# Nanobody design against the GCN5 bromodomain

Target, the bromodomain of histone acetyltransferase GCN5 from Debaryomyces hansenii: PKRGPHYNFMVTLLSELTNHPSAWPFSTPVNKEEVGDYYDVIKEPMDLSTMESKLENDKYDSFDQFLYDARLIFNNCRSYNADSTTYFKNATKLEKFMNNKIKDS

Starting nanobody (VHH): QVQLQESGGGLVQPGGSLRLSCAASGFTSLFAVESWVRQAPGEGREWVSSIIVINGTTYYADSVKGRFTIARDNVKNTLYLLMDSLKSDDTAVYYCARRRLTSSVYDSWGQGTQVTVSS

In silico complex, binder last:
Amino acid sequence: PKRGPHYNFMVTLLSELTNHPSAWPFSTPVNKEEVGDYYDVIKEPMDLSTMESKLENDKYDSFDQFLYDARLIFNNCRSYNADSTTYFKNATKLEKFMNNKIKDS
Amino acid sequence: QVQLQESGGGLVQPGGSLRLSCAASGFTSLFAVESWVRQAPGEGREWVSSIIVINGTTYYADSVKGRFTIARDNVKNTLYLLMDSLKSDDTAVYYCARRRLTSSVYDSWGQGTQVTVSS
């Protein structure tokens, strides 16, 4: 089965996002028991491990679909958390990192 | 389950070269990162180099950049570390380790191979 023209870049980008120092809040799905109202407020949850599973199972037909999921991570975080929090700041730092990697590709 | 086995360590003079190998067996997914990590006596583990298995993208610690080369033979499922210009500071047990692409935790480790750089 063929992969799309951006597949290798999506793999690399996902790995580099995960390794970034600001990525730790986004590695796995938010724990409902620790953040009880999260899934009542956030309707399209996303995290890096879910993106890995989708990429491994060929669920991204285009780079735009991959970016949509990545931006969900950042936008959900900034929607749920106040702008003074470490979580909000980490989302912004990681998004800037991602945007720079896309620009340089 | 993936099993990892290192080989190729030994005693070498400063300025010398060695090639380490890490054979992987069992079920292996290409959606993984494989790494070399070293540990000198009485010290913590130090990351050395990594490769993304499916696409061959490589990364190096600053301390080894330009001297060490990571490579993988995906047909043989064997990871390599080519070490040139060895220094006494490179003396350590070298481990290969493997993790999922987005995991922060290595899920497989080899037993290690000793590299000693001494005159």
């Amino acid at each position: 089965p063929k992969r799309g023209p951006h597949y290798n870049f999506m793999v690399t980008l996902l790995s580099e996002l995960t390794n970034h120092p600001s990525a730790w809040p986004f590695s796995t799905p938010v724990n409902k028991e620790e953040v009880g109202d999260y899934y009542d407020v956030i309707k399209e949850p996303m995290d890096l491990s879910t993106m890995e599973s989708k990429l491994e199972n060929d669920k991204y037909d285009s780079f735009d679909q991959f970016l949509y999921d990545a931006r969900l991570i950042f936008n959900n975080c900034r929607s749920y958390n106040a702008d003074s929090t470490t979580y909000f700041k980490n989302a912004t730092k990681l998004e800037k990192f991602m945007n720079n990697k896309i620009k340089d590709s | 389950q993936v099993q990892l086995q290192e080989s190729g360590g030994g005693l070498v003079q400063p300025g010398g070269s060695l090639r380490l190998s890490c054979a992987a067996s069992g079920f292996t997914s290409l959606f993984a990162v494989e790494s070399w990590v070293r540990q000198a006596p009485g010290e913590g583990r130090e990351w050395v180099s990594s490769i993304i298995v499916i696409n061959g993208t490589t990364y190096y610690a600053d301390s080894v950049k330009g001297r060490f080369t990571i490579a993988r033979d995906n047909v043989k499922n064997t990871l390599y570390l080519l070490m040139d210009s060895l220094k006494s500071d490179d003396t350590a047990v070298y481990y290969c380790a493997r993790r999922r692409l987005t995991s922060s935790v290595y899920d497989s480790w080899g037993q290690g191979t000793q590299v000693t750089v001494s005159s």

The site was largely helical. One target segment, from Tyr7 to Asn19, presented nonpolar Val11 and Leu14 among polar neighbours, and another contributed Leu48, Leu55 and the acidic pair Glu52 and Glu56. The nanobody's CDR2 lay along the first segment, while CDR1 and CDR3 reached both.

All structures and binding effects here are computed predictions, which experiments might not bear out. Numbering is sequential along each chain and follows no antibody scheme. Each mutant was made from, and compared with, the baseline, meaning the best design up to that point.

## CDR2 and CDR3 along the helices

R99D with L101F was predicted to destabilize the complex greatly. Binder Arg99 had hydrogen-bonded to target Asn19, and Leu101 had rested against target Val11, Leu14 and Ser15. The mutant could not be placed reliably, so its contacts were unknown. A short acid may not reach Asn19, and a ring may crowd the helix.

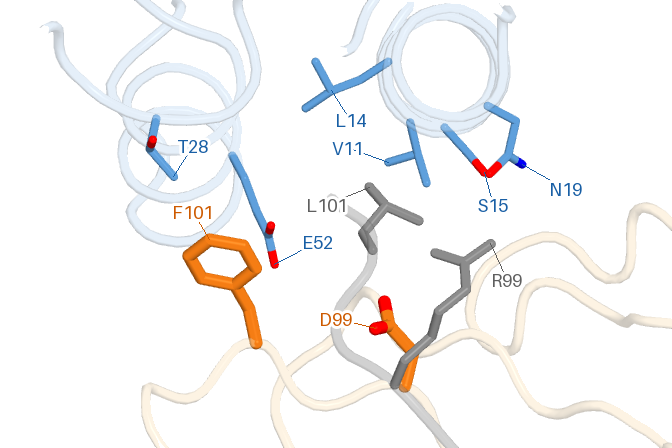
L101F and R99D laid onto the baseline pose, with old side chains gray, new ones orange, and target residues including Val11, Leu14, Ser15 and Asn19 blue. These views use one predicted model apiece and draw its polar contacts as dashes; only those that persist from model to model count as bonds in the text.

Combining N55H and T102M gave a much poorer predicted binder. Binder Asn55 had hydrogen-bonded to target Asn8 and Thr12. Thr102 had touched target Leu14, Thr18 and Leu48 while bonding to Glu52 through both backbone and side chain. No dependable pose emerged, possibly because methionine is longer and lacks the hydroxyl.

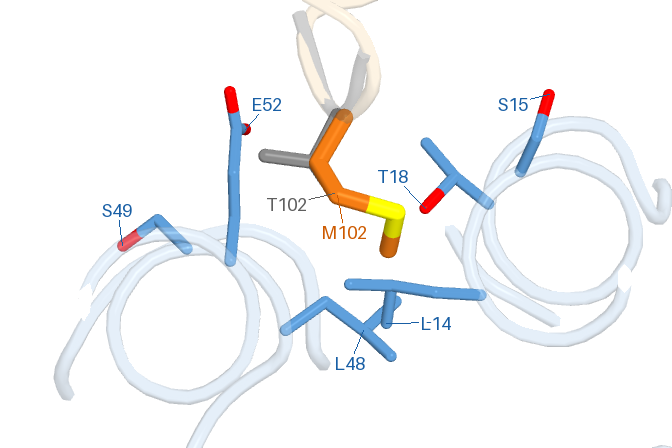
T102M overlaid on the baseline pose, near target Leu14, Thr18, Leu48 and Glu52.

The I52T and T102S mutant was far inferior by the score, with an uncertain placement. Binder Ile52 had lain against target Thr12 and Ser15. Serine at 102 kept a hydroxyl but gave up threonine's methyl group, so both mutations removed nonpolar surface, and either loss could have mattered.

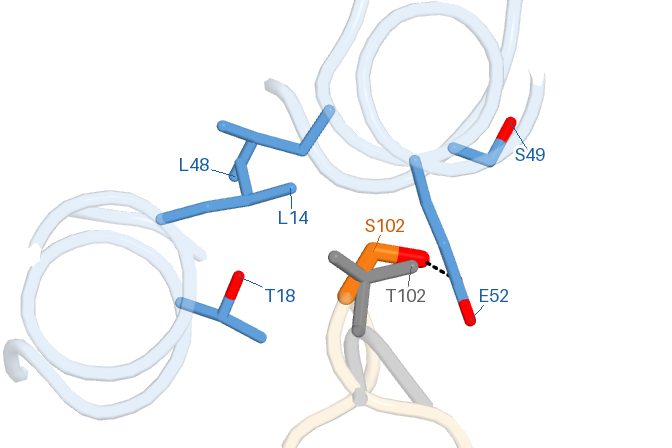
T102S beside target Leu14, Thr18, Leu48 and Glu52.

With I54V and L101F, the nanobody was predicted to bind much more weakly. Binder Ile54 had contacted target Tyr7 and Val11, and Leu101 shared that valine. The new contacts could not be established, but phenylalanine at 101 had now fared badly with different partners, casting suspicion on the ring.

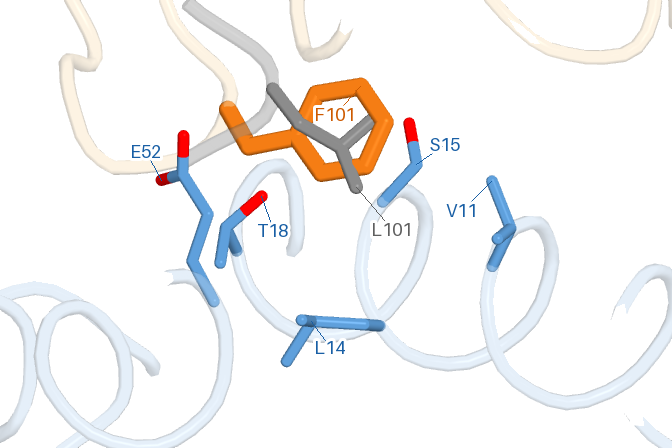
L101F with target Val11, Leu14, Ser15 and Glu52.

T57D plus L101E made a far poorer predicted binder, with no trustworthy pose. Binder Thr57 had hydrogen-bonded to target Thr12. Both mutations brought negative charge toward an already acidic site, and Glu101 would probably have had to shed water to lie on target Val11 and Leu14. The starting design remained the baseline.

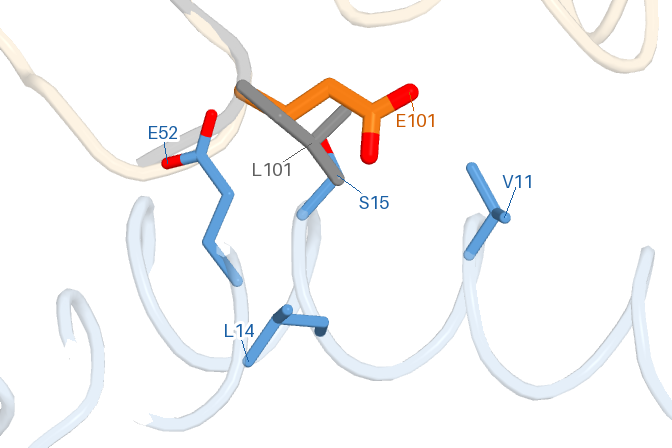
L101E superposed on the baseline pose, among target Val11, Leu14, Ser15 and Glu52.

## The rim of the site

S29L together with S104R was predicted to stabilize the complex greatly. Binder Ser104 had made no lasting contact, whereas Arg104 hydrogen-bonded to the backbone of target Thr18 and His20 and lay against Trp24. Arginine suits such a spot because its long side chain can donate hydrogen bonds to carbonyls and offer a flat face to an aromatic ring.

Binder Ser29 had only grazed target Glu56, and Leu29 held no steady contact. Elsewhere, binder Phe31 lost its packing with target Glu52, as did binder Ile52 with target Ser15. The contacts point to Arg104 as the likelier contributor, although neither mutation was tested alone. Both were carried into the new baseline.

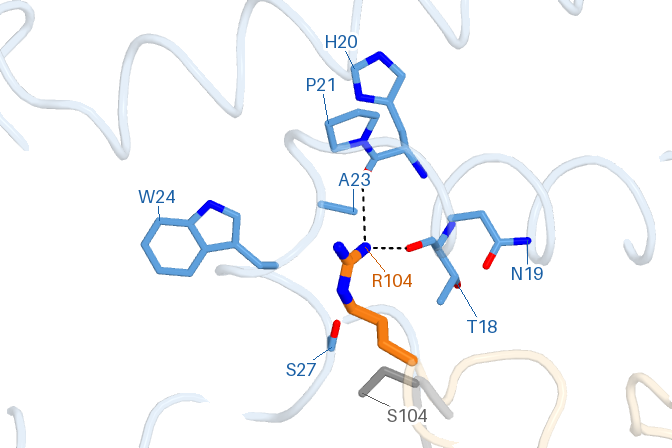
S104R with target Thr18, Asn19, His20 and Trp24.

## The centre of the site and its flanks

N55L and T102Y yielded a mutant predicted to bind far more weakly than this baseline, in no well-defined orientation. Leucine could not reproduce the hydrogen bonds from binder Asn55 to target Asn8 and Thr12. Tyrosine kept a hydroxyl at 102, but probably held it too far out to bond with target Glu52 as threonine had.

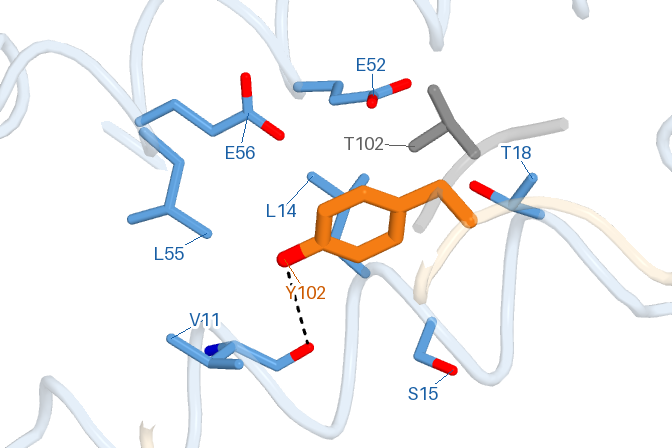
T102Y amid target Leu14, Thr18, Glu52 and Leu55.

Pairing R100N with T102H was predicted to destabilize the complex severely. Binder Arg100 had formed salt bridges with target Glu52 and Glu56, which short, neutral asparagine cannot do. With Thr102 also replaced, the loop may have lost its hold on Glu52, though no reliable structure was available to confirm this.

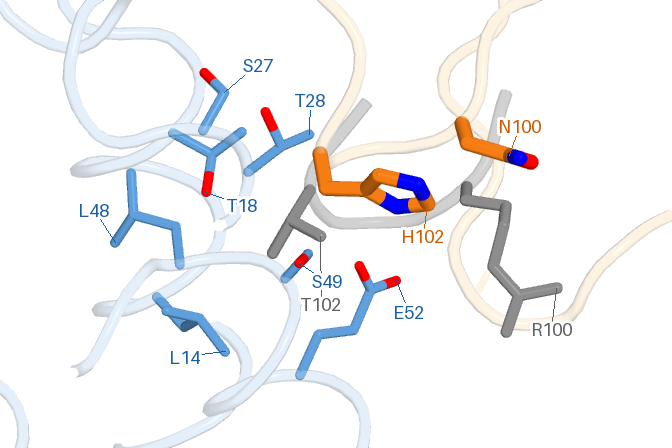
T102H and R100N with target Leu14, Thr18, Leu48 and Glu52.

The reversion L29S, accompanied by L101W, was much inferior by the score and left the pose unresolved. Binder Leu29 had no persistent partner, while Leu101 now touched target Glu52 as well as Val11, Leu14 and Ser15. Tryptophan's bulk in that central spot seems the more plausible cause.

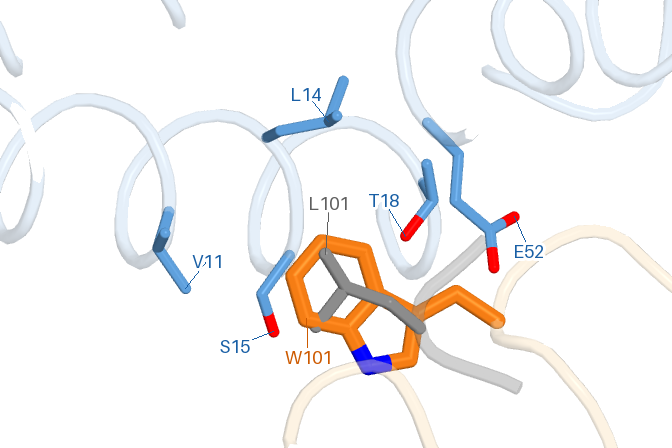
L101W near target Val11, Leu14, Ser15 and Glu52.

A far poorer predicted binder came from F31T with L101D. Binder Phe31 had spanned target Val11, Leu55 and Glu56, and threonine has much less reach. Aspartate at 101 meanwhile put a charge where leucine had covered nonpolar surface. Both may have left Val11 poorly covered, but the mutant's placement was too doubtful to tell.

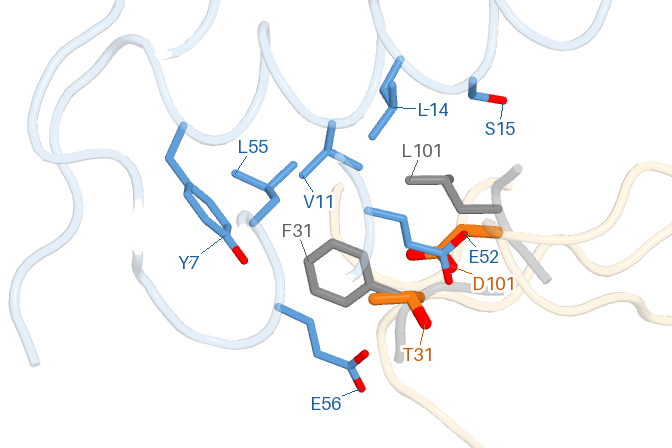
L101D and F31T laid onto the baseline pose, with target Val11, Leu14, Leu55 and Glu56.

For I54L with L101Y, predicted binding was much weaker, and no credible pose was found. The first mutation merely moved a branch on the side chain facing target Tyr7 and Val11. The second again put a ring at binder position 101, suggesting that this spot favored leucine's size and shape.

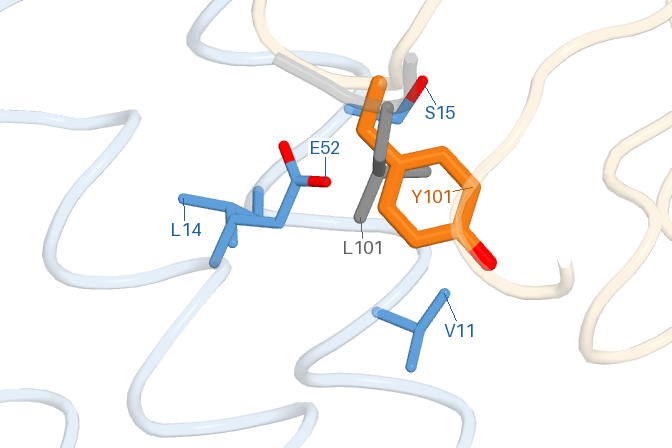
L101Y overlaid on the baseline pose, beside target Val11, Leu14, Ser15 and Glu52.

T102N and S103L together were far inferior by the score, and their contacts could not be assigned. Asparagine can form hydrogen bonds, but may fit target Leu14 and Leu48 less well than threonine did. Binder Ser103 had only brushed target Thr18, which says little about the cost of leucine there.

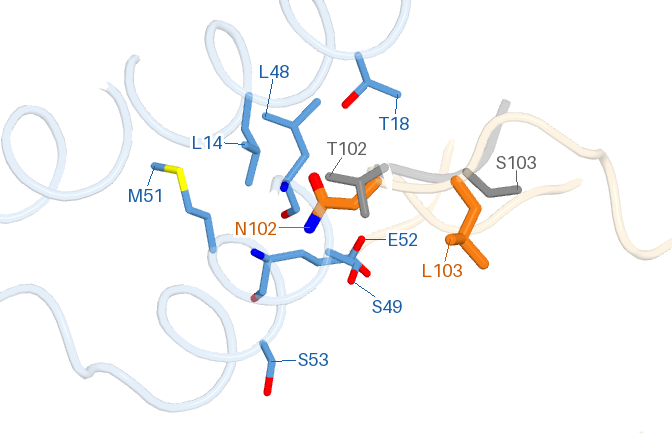
T102N and S103L superposed on the baseline pose, with target Leu14, Thr18, Leu48 and Glu52.

Introducing F31K and T102R was predicted to destabilize the complex greatly. Positive charges might seem suited to target Glu52 and Glu56, yet the nanobody found no convincing placement. Binder Phe31 and Thr102 had both rested on target leucines, and long, charged side chains presumably could not replace that fit.

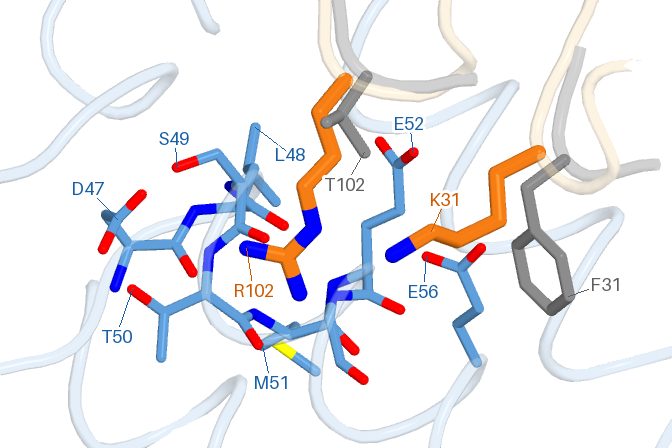
T102R and F31K with target Asp47, Leu48, Glu52 and Glu56.

The mutant carrying I52T and L101F was a much poorer predicted binder, also without a settled pose. In this baseline, binder Ile52 only skimmed target Val11, Thr12 and Ser15, so it had little direct contact to lose. That points toward Phe101, although an effect of Thr52 on CDR2 shape cannot be excluded.

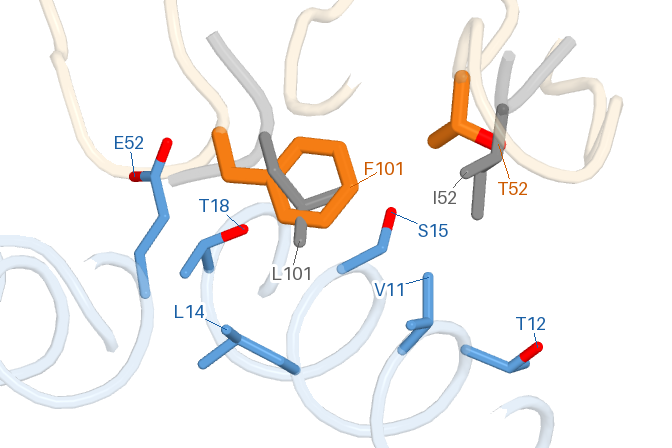
L101F and I52T near target Val11, Thr12, Leu14 and Ser15.

F31Y with S103L was predicted to bind far more weakly. Tyrosine added just a hydroxyl to the ring facing target Val11 and Leu55, and binder Ser103 had been a marginal contact. With no reliable mutant pose, the contacts did not explain so large a drop. The baseline still carried only S29L and S104R.

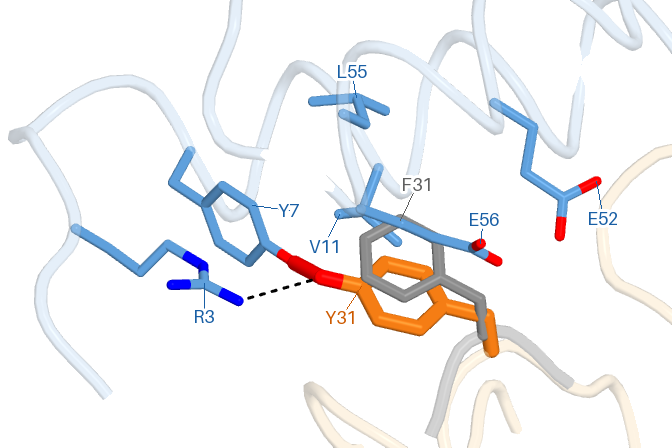
F31Y with target Tyr7, Val11, Leu55 and Glu56.

## Around target Tyr7, Val11 and Leu55

N55I with R99K was predicted to bind more tightly. Binder Asn55 had hydrogen-bonded to the backbone of target Asn8 and to Thr12, whereas Ile55 nestled against Tyr7, Asn8 and Val11. Neighbouring binder Ile54 lost its packing with Tyr7 and Val11, and Thr57 lost its bond to target Thr12. Lys99 only grazed target Asn19, to which arginine had hydrogen-bonded.

A branched nonpolar residue at 55 may have covered this patch well enough to outweigh the lost hydrogen bonds, but its effect was not separated from that of R99K. Both mutations joined the baseline.

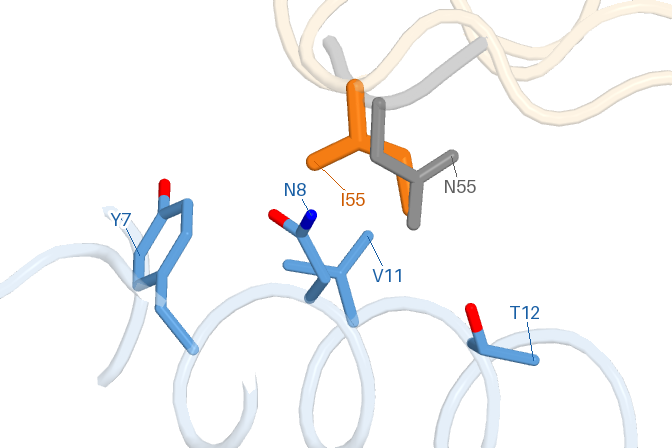
N55I beside target Tyr7, Asn8, Val11 and Thr12.

F31I combined with R104I was far inferior by the score. Binder Ile31 kept phenylalanine's contacts with target Val11 and Leu55, and met Glu56 through a backbone hydrogen bond in place of packing. Binder Leu29 and Leu30 also gained contacts with Glu56. However, Ile104 retained none of arginine's interactions with target Thr18, His20 and Trp24. Binder Tyr59 also lost its hydrogen bond to target Glu16, and Arg100 its salt bridge to Glu56. The gains in CDR1 apparently could not repay these losses.

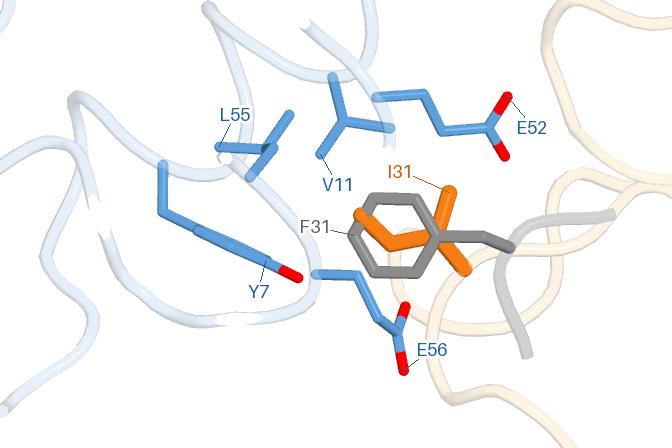
F31I among target Val11, Glu52, Leu55 and Glu56.

I55F plus S103L was predicted to destabilize the complex heavily, leaving no dependable pose. Phenylalanine may have been too large for isoleucine's place against target Tyr7, Asn8 and Val11. Alternatively, leucine at binder position 103 may have disturbed CDR3, since every mutant containing it fared badly.

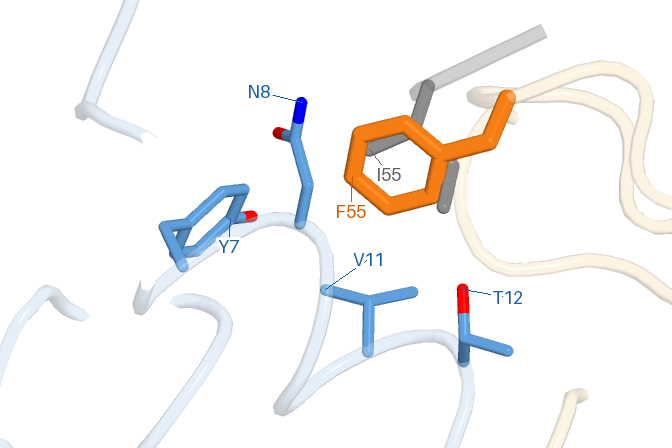
I55F with target Tyr7, Asn8, Val11 and Thr12.

## The whole interface

The best design overall carried S29L, N55I, R99K and S104R. It was a far better predicted binder than the starting nanobody, and its interface was modelled with confidence.

Final sequence: QVQLQESGGGLVQPGGSLRLSCAASGFTLLFAVESWVRQAPGEGREWVSSIIVIIGTTYYADSVKGRFTIARDNVKNTLYLLMDSLKSDDTAVYYCARKRLTSRVYDSWGQGTQVTVSS

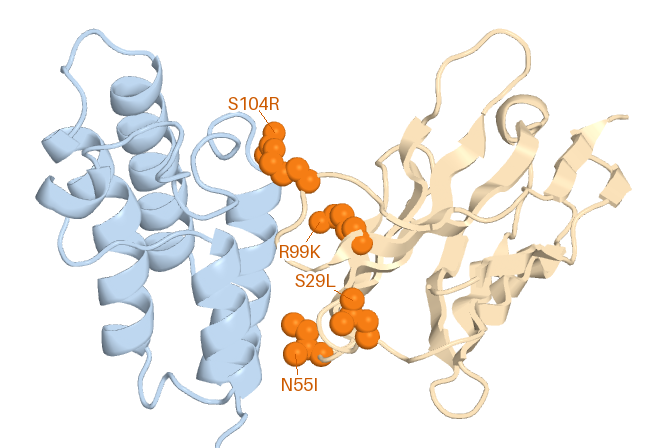
The final complex, with the target pale blue, the binder pale orange, and side chains that differ from the start as orange spheres.

The predictions favored a closely fitted CDR3 at the centre of the site. Binder Leu101 supplied a medium-sized aliphatic side chain for target Val11, Leu14 and Ser15. Thr102 combined compact packing against target Leu14 and Leu48 with hydrogen bonding to Glu52. On either side, Arg100 paired with target Glu52 and Glu56, and Arg104 reached the target backbone at Thr18 and His20 while resting on Trp24.

Outside CDR3, the favored design had an aromatic Phe31 over target Val11 and Leu55, a branched nonpolar Ile55 by target Tyr7 and Val11, and a hydrogen-bonding Tyr59 for target Glu16. Binder Leu29 and Lys99 came along with other mutations and showed little direct role.

Because mutations always came in pairs, the warnings for single positions are inferences. The predictions argued most consistently against rings or acids at binder position 101 and against replacing Thr102, even with serine. They also disfavored mutants that replaced Phe31, put leucine at 103, or removed arginine from 100 or 104. Overall, they favored keeping the central side chains intact and adding contacts at the edges of the site.